Target, the bacterial HTH-type transcriptional regulator KmtR: MLNAQGERMAEKKGKNENKLDNRRVDSKDRERPELKKEPLSKEALELVAARFRALGEASRLELLQHLMQGEKSVQELCQLTGSSQANISKHLSLLADQGILARRKQGLFVFYSIADQSIYTLCDTVCGALENRFAIVQKHFSHSPSER

Starting binder, a nanobody (VHH): QVQLVESGGGLVQPGGSLRLSCAASGFSSLHFWINVMGWFRQAPGQGLEAVAAINLNTGSTYYADSVKGRFTISRDNSKNTLYLQMNSLRAEDTAVYYCAAAGGSPNIPPNTVLYWGQGTLVTVSS

Computed backbone of the complex, before any changes:
Amino acid sequence: MLNAQGERMAEKKGKNENKLDNRRVDSKDRERPELKKEPLSKEALELVAARFRALGEASRLELLQHLMQGEKSVQELCQLTGSSQANISKHLSLLADQGILARRKQGLFVFYSIADQSIYTLCDTVCGALENRFAIVQKHFSHSPSER
Amino acid sequence: QVQLVESGGGLVQPGGSLRLSCAASGFSSLHFWINVMGWFRQAPGQGLEAVAAINLNTGSTYYADSVKGRFTISRDNSKNTLYLQMNSLRAEDTAVYYCAAAGGSPNIPPNTVLYWGQGTLVTVSS
């Protein structure tokens, strides 16, 4: 039975194709033997778009910047931005509806904090791209090549 | 361009101490979203392990259970430098230590790290 068994060395040969195969360790469920990159459905695209719309407002980005410094109450955010409580509450609700912010009550105060860690990566990426773009524009107008 | 440069690694005997430094440069106002710095380590043949981190805005910290009470993370804002004081070192602390920068919680998943240093080797052996 060696062959029957040992022959299964064929598996070894097979092991190669076995990305699936490392299942014991890799656990087969994790991987995606044939990961397929399908286009998003219309419904998924609308969800993605709603999230970008929530982030696509300078005043809401300003709120996020303040909240990166720590959890804050509505009153603190009003003072930091100079905006009315009604306007700030509207923006906070929009961000919370998207799961970007979490809300917590303690005593008489309502506090908001960032709940979605992905916004840090997204915003740093966008800011980095803008920095690169500004450096190119600035170089064009601010100084000539140093062939002088 | 953000750069993280570690130093302070080396050979030390069990029970000894070592202080790692991470000099950060290239942060601008556009890197506002980077508000956590920390240390990861990778022992030979092992995956990355989060060691310690600090939120630069709030001061909150994270320590792996394996280092609590022995390691202390701190920073010097005037020099843009992060430190890891490592006391009571053990053989299992032998690893390459990496400085890391990210946003959000000090409990940093490795795949959310935005900037990595090159690493500094710490060897704890007789």

The site on KmtR is almost entirely helical and draws on two stretches, L61 to G70 and Q117 to F134. It mixes nonpolar and aromatic residues (such as L64, M68, Y120, L130 and F134) with glutamines (Q65, Q69 and Q117) and the acidic D124 and E131.

All structures and outcomes here are computed, not measured. Residues are numbered sequentially along each chain, not by an antibody scheme. Each trial edits the working design, the best binder so far, and is compared with it. At first this is the starting nanobody, which cannot be placed reliably on the target.

## Trial 1: L114K

What does L114K do in CDR3, where the leucine has no assignable contacts?

Prediction: The edit is predicted to be damaging and is dropped. The binder still lacks a reliable pose, so contacts cannot explain the result.

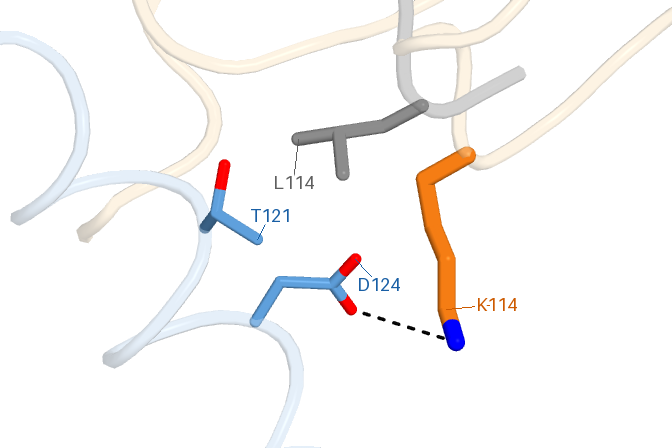
L114K near target T121 and D124, with the old side chain in gray, the new one in orange and target residues in blue. Here and below, any dashes link polar atoms that lie close in one sampled model; the text counts only contacts that most of the models share.

## Trial 2: H31N + S105T

Neither H31 in CDR1 nor S105 in CDR3 has a defined partner on the target. How does H31N + S105T fare?

Prediction: A predicted loss, and neither edit is kept. No dependable pose emerges to show which is responsible.

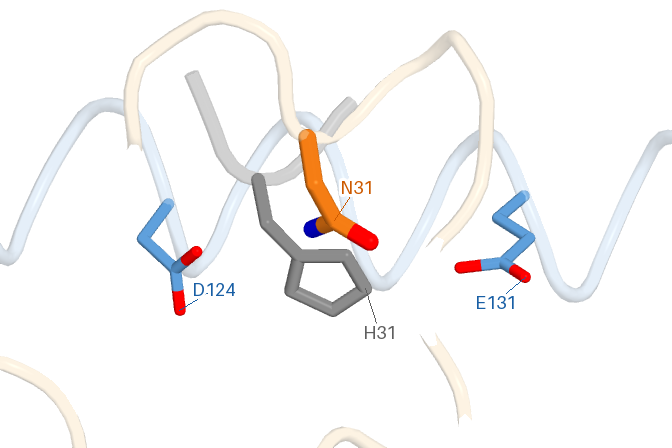
H31N with target D124 and E131.

## Trial 3: S28T + H31R

What follows from S28T + H31R, at CDR1 positions that likewise have no defined contacts?

Prediction: A predicted gain, and both edits enter the working design. The binder now takes a credible pose. Its T28 rests against target E131 and hydrogen-bonds to it, while R31 forms salt bridges with target D124 and E131. A long, positively charged arginine plausibly suits these acids, which lie along one helix face, though this trial alone cannot divide the credit.

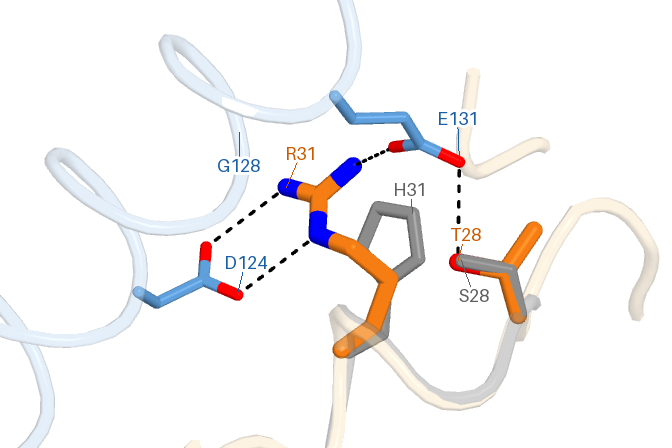
S28T + H31R with target D124, G128 and E131, the old binder laid onto the new pose.

## Trial 4: F32V

In CDR1, F32 lies against target Q65 and M68. What happens when F32V shrinks it?

Prediction: The edit is predicted to be advantageous and is carried forward. V32 stays against Q65 but loses close contact with M68. A compact side chain may let the loop settle more easily, but the contacts do not themselves explain the gain.

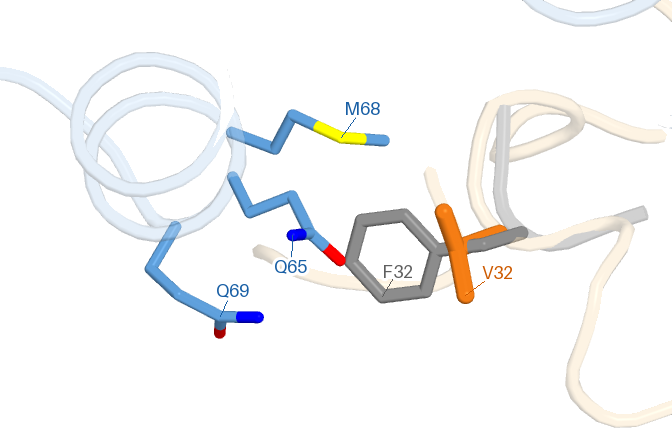
F32V with target Q65, M68 and Q69.

## Trial 5: V32H + W33S

V32 touches target Q65, and its CDR1 neighbor W33 meets target L61, L64, Q65, M68, Y120, C123 and D124. What is the effect of V32H + W33S?

Prediction: A large predicted loss, so the working design stands. The binder can no longer be placed with confidence. Serine probably cannot replace a ring system that spans both stretches of the site, although the histidine may also contribute.

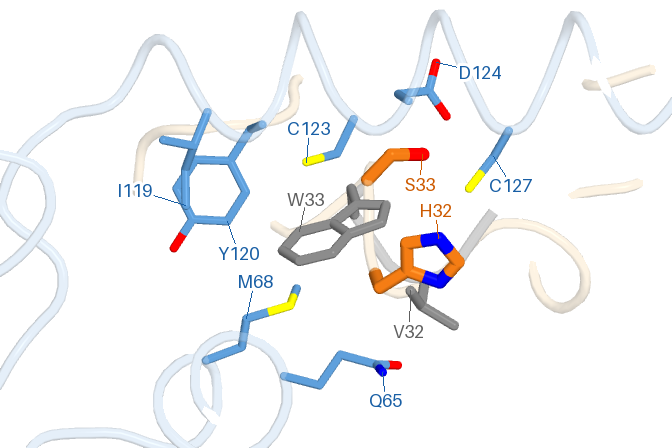
V32H + W33S laid onto the earlier design's pose, with target Q65, M68, I119, Y120, C123, D124 and C127.

## Trial 6: G103D + G104M

G103 and G104 in CDR3 only graze target Q117 and Y120. What comes of giving them side chains with G103D + G104M?

Prediction: The pair is predicted to be severely damaging and is discarded. No reliable pose remains. Glycine takes little room and allows unusual backbone angles, and the loop may need either property here.

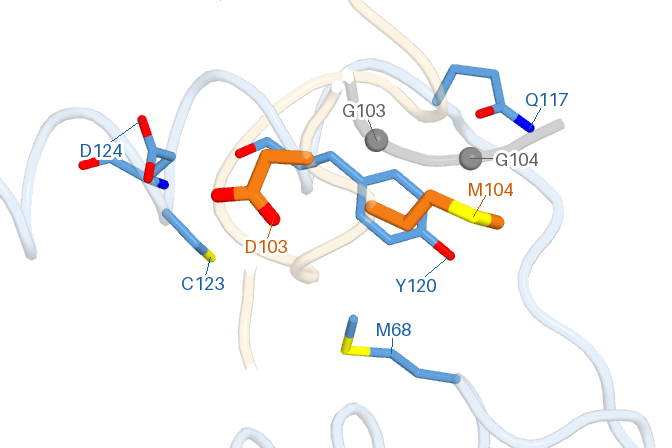
G103D + G104M laid onto the earlier design's pose, with target M68, Q117, Y120, C123 and D124.

## Trial 7: L30W

L30 in CDR1 contacts target E131. How does the bulkier L30W compare?

Prediction: A predicted gain, and L30W joins the working design. W30 keeps the E131 contact and also reaches target C127, L130 and F134. Its broad indole ring likely covers a hydrophobic patch beyond the reach of leucine.

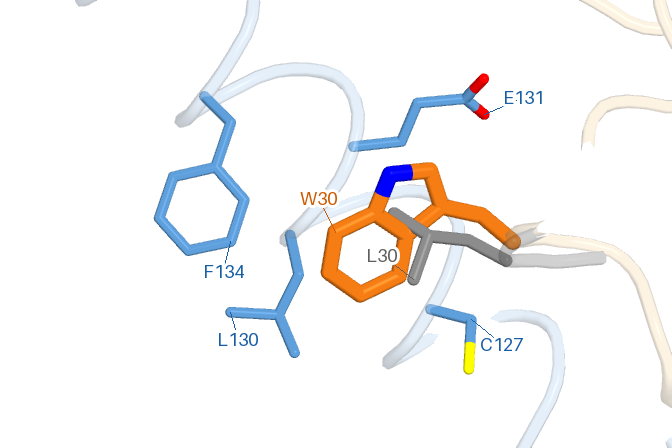
L30W with target C127, L130, E131 and F134.

## Trial 8: W30G + R31D

Binder W30 now covers target C127, L130, E131 and F134, while R31 pairs with target D124 and E131. What does W30G + R31D do?

Prediction: The predicted loss is large, and both edits are rejected. The pose becomes uncertain. Glycine offers the hydrophobic patch no side chain, and aspartate would bring a negative charge toward the acids, so either edit could account for the result.

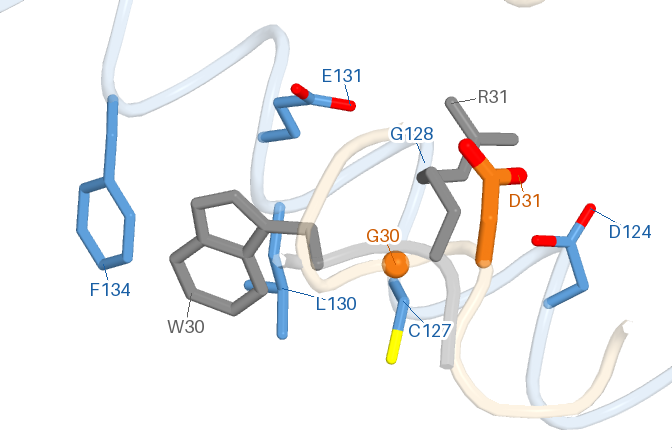
W30G + R31D laid onto the earlier design's pose, with target D124, C127, G128, L130, E131 and F134.

## Trial 9: T28S

T28 in CDR1 leans on target E131 and hydrogen-bonds to it. What if T28S restores the original serine?

Prediction: The edit is predicted to be tolerated, with essentially no change, and the working design retains T28. S28 preserves the hydrogen bond without the packing, so the threonine methyl seems dispensable. This points to H31R as the main source of the gain in trial 3.

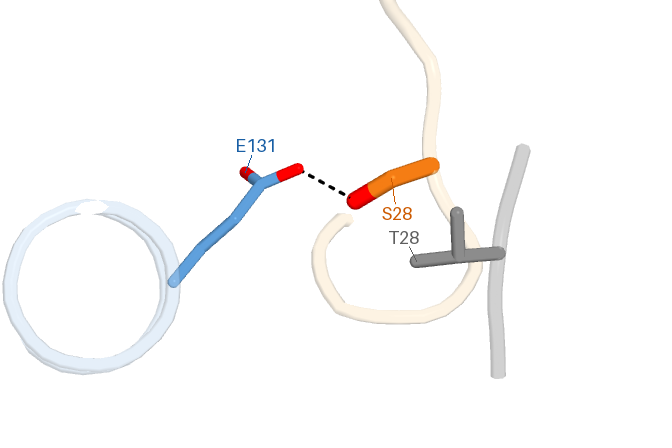
T28S with target E131.

## Trial 10: G104L

G104 in CDR3 brushes target Q117 and Y120. How does the binder respond to G104L?

Prediction: A large predicted loss, and the glycine stays. L104 does pack against Q117 and Y120, but the pose shifts, and target D124 loses its contact with binder I34 while gaining packing from binder Y115. The added bulk probably pushes the binder out of a better arrangement, outweighing the new local contacts.

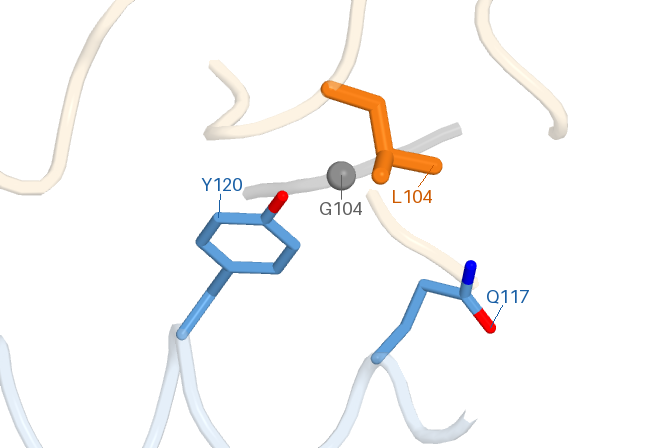
G104L with target Q117 and Y120.

## Trial 11: V32R + G104D

In the working design, V32 only skims target Q65 and M68, as G104 does target Q117 and Y120. What results from adding charges with V32R + G104D?

Prediction: The combination is predicted to be strongly damaging and is not kept. R32 makes the same faint contacts as valine, and D104 lies against Y120. The binder moves: Y115 packs against target D124 in place of I34, and binder N35 leaves target M68. The resemblance to trial 10 suggests position 104 as a cause, but V32R is not tested alone.

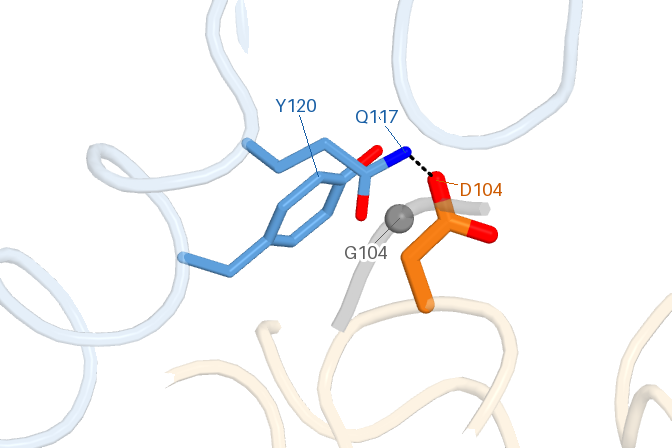
G104D with target Q117 and Y120.

## Trial 12: W30S + R31H

With binder W30 against target C127, L130, E131 and F134, and R31 bridging target D124 and E131, how does W30S + R31H fare?

Prediction: A large predicted loss leaves the working design as it is. The variant has no trustworthy pose. Serine is small and polar, and histidine is shorter than arginine and mostly uncharged, so both the packing and the salt bridges probably suffer.

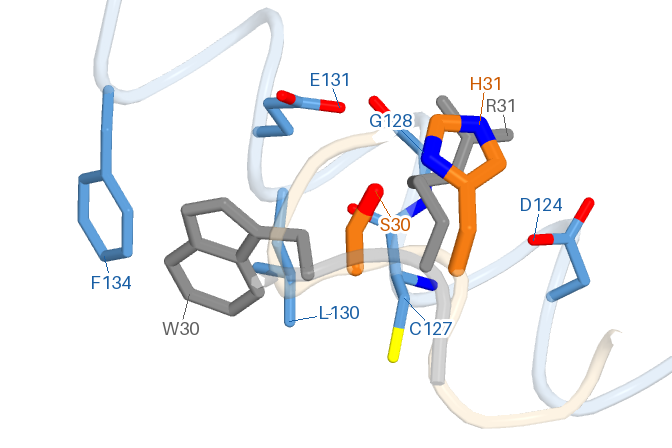
W30S + R31H laid onto the earlier design's pose, with target D124, C127, G128, L130, E131 and F134.

## Trial 13: N35V

N35 in CDR1 sits against target M68. What does the nonpolar replacement N35V bring?

Prediction: A predicted loss, so N35 remains. V35 still touches M68, but in a shifted pose where binder T112 meets target Q117 and binder Y115 replaces I34 in packing against target D124. Valine branches close to the backbone and may reshape the loop, even though its chemistry suits a methionine partner.

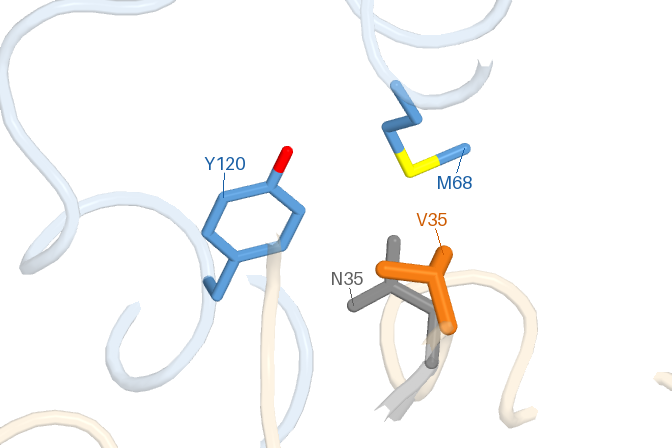
N35V with target M68 and Y120.

## Trial 14: W30G

What does W30G do alone, removing the CDR1 side chain that meets target C127, L130, E131 and F134?

Prediction: It is predicted to be severely damaging and is dropped. Even with R31 present, the binder has no dependable placement, so this edit suffices for a loss like that in trial 8. Lost hydrophobic packing is the likely reason, perhaps together with a more flexible loop.

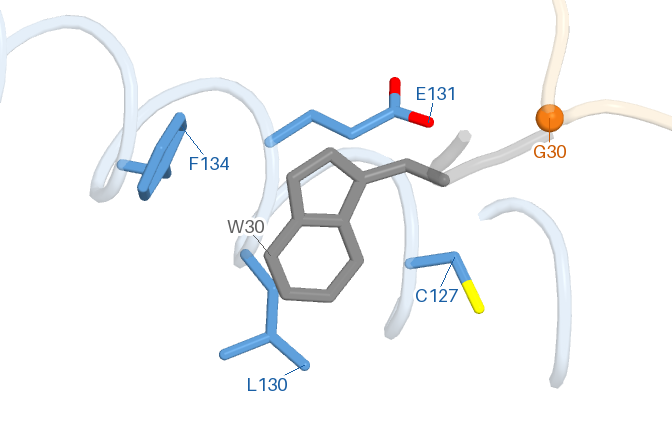
W30G with target C127, L130, E131 and F134.

## Trial 15: W30I + W33V

Binder W30 contacts target C127, L130, E131 and F134, and binder W33 contacts target L64, Q65, M68, Y120, C123 and D124. What happens with W30I + W33V?

Prediction: A large predicted loss, and both tryptophans are retained. The variant cannot be positioned reliably. Both new residues are hydrophobic, which suggests that size and shape also matter at one or both positions.

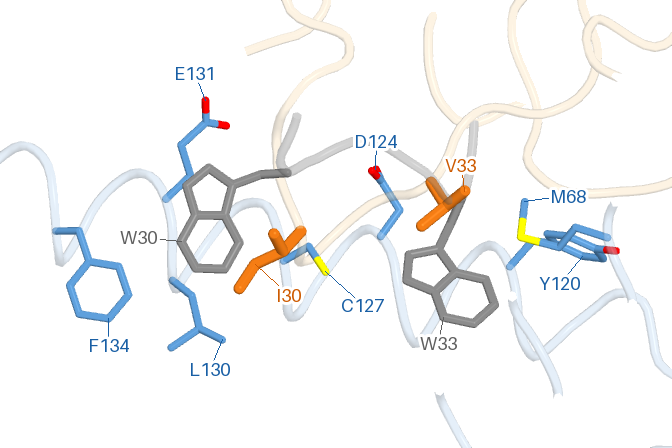
W30I + W33V laid onto the earlier design's pose, with target M68, Y120, D124, C127, L130, E131 and F134.

## Trial 16: R31M + I34N

In CDR1, R31 forms salt bridges with target D124 and E131, and I34 rests against D124. How does R31M + I34N compare?

Prediction: These edits are predicted to be highly damaging, and neither is kept. The pose is no longer well defined. Methionine is long but cannot form salt bridges, and asparagine may not pack as isoleucine does. Their effects cannot be separated here.

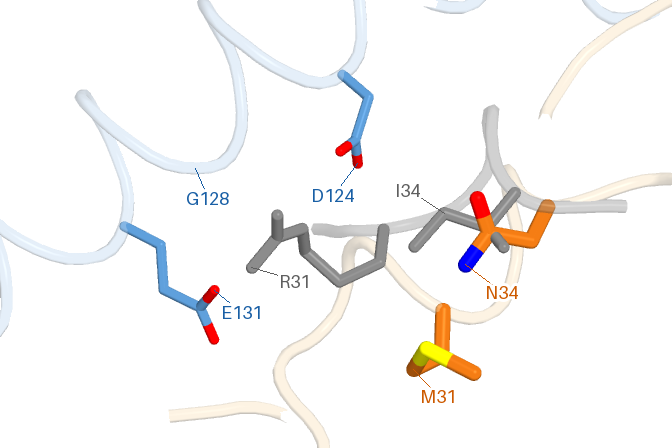
R31M + I34N laid onto the earlier design's pose, with target D124, G128 and E131.

## Trial 17: G104T

What does G104T do in CDR3, where glycine lightly touches target Q117 and Y120?

Prediction: A predicted loss, and the edit is set aside. T104 hydrogen-bonds to Q117 and the pose shifts. Binder N35 gains hydrogen bonds to target Q69 and the backbone of M68, and binder T112 meets Q117, but binder I34 leaves target D124. The new bonds may explain why threonine costs less than leucine, yet a side chain here again appears to displace the binder.

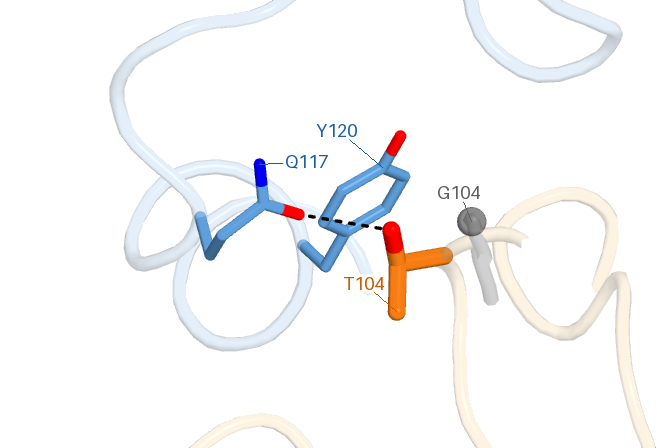
G104T with target Q117 and Y120.

## Trial 18: G103L

The neighboring G103 also makes only glancing contact with target Q117 and Y120. What is the effect of G103L?

Prediction: The predicted loss is large, and G103 stays. L103 settles against Y120 while the pose changes. As at position 104, the loop seems to need glycine's small size or backbone freedom.

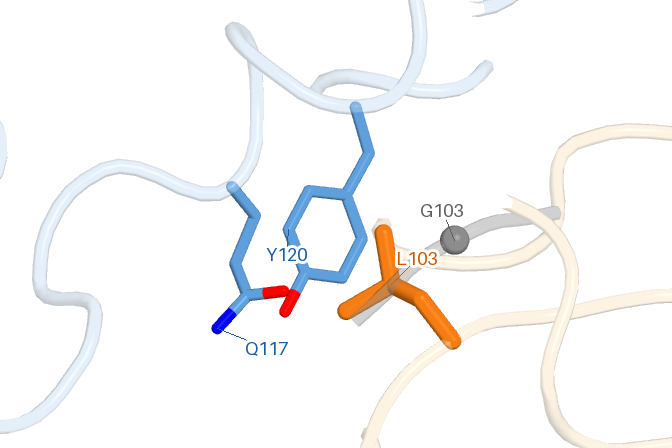
G103L with target Q117 and Y120.

## The resulting design

The best design is the working design from trial 7, carrying S28T + L30W + H31R + F32V, all in CDR1. It shows a large predicted gain over the start and has a confidently modelled interface.

Final binder: QVQLVESGGGLVQPGGSLRLSCAASGFTSWRVWINVMGWFRQAPGQGLEAVAAINLNTGSTYYADSVKGRFTISRDNSKNTLYLQMNSLRAEDTAVYYCAAAGGSPNIPPNTVLYWGQGTLVTVSS

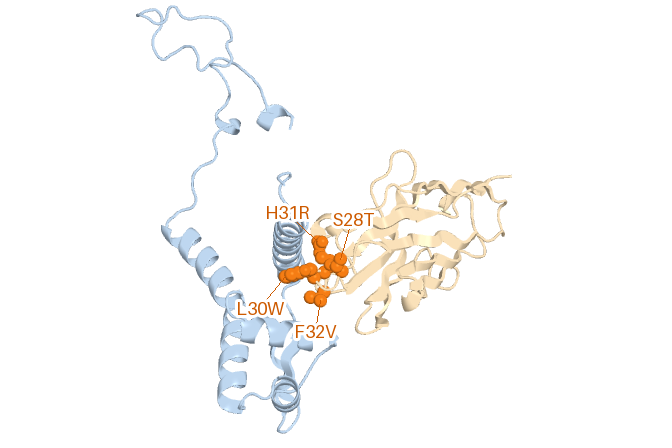
The whole final complex, with the target in pale blue, the binder in pale orange and the side chains that differ from the start as orange spheres.

## What KmtR wants from a binder

The predictions favor an interface led by CDR1: a large aromatic at binder position 30 over target C127, L130 and F134, a long positive side chain at 31 between target D124 and E131, and tryptophan at 33 spanning both stretches of the site. The evidence is most direct for W30, since positions 31 and 33 are changed only in paired edits. Threonine and serine serve about equally at 28, valine is preferred to phenylalanine at 32, and asparagine to valine at 35.

Other modelled contacts surround this core. Binder I34 touches target D124, and N35 touches target M68. In CDR2, N57 meets target M68 and Q69, and T58 meets Q69. In CDR3, S105 makes a backbone hydrogen bond with target Q117, L114 lies against target T121 and D124, and Y115 hydrogen-bonds to D124.

The predictions disfavor shrinking the tryptophans, giving up the positive charge at 31, or replacing glycine at 103 or 104, where every variant tried brings a predicted loss even when it adds contacts.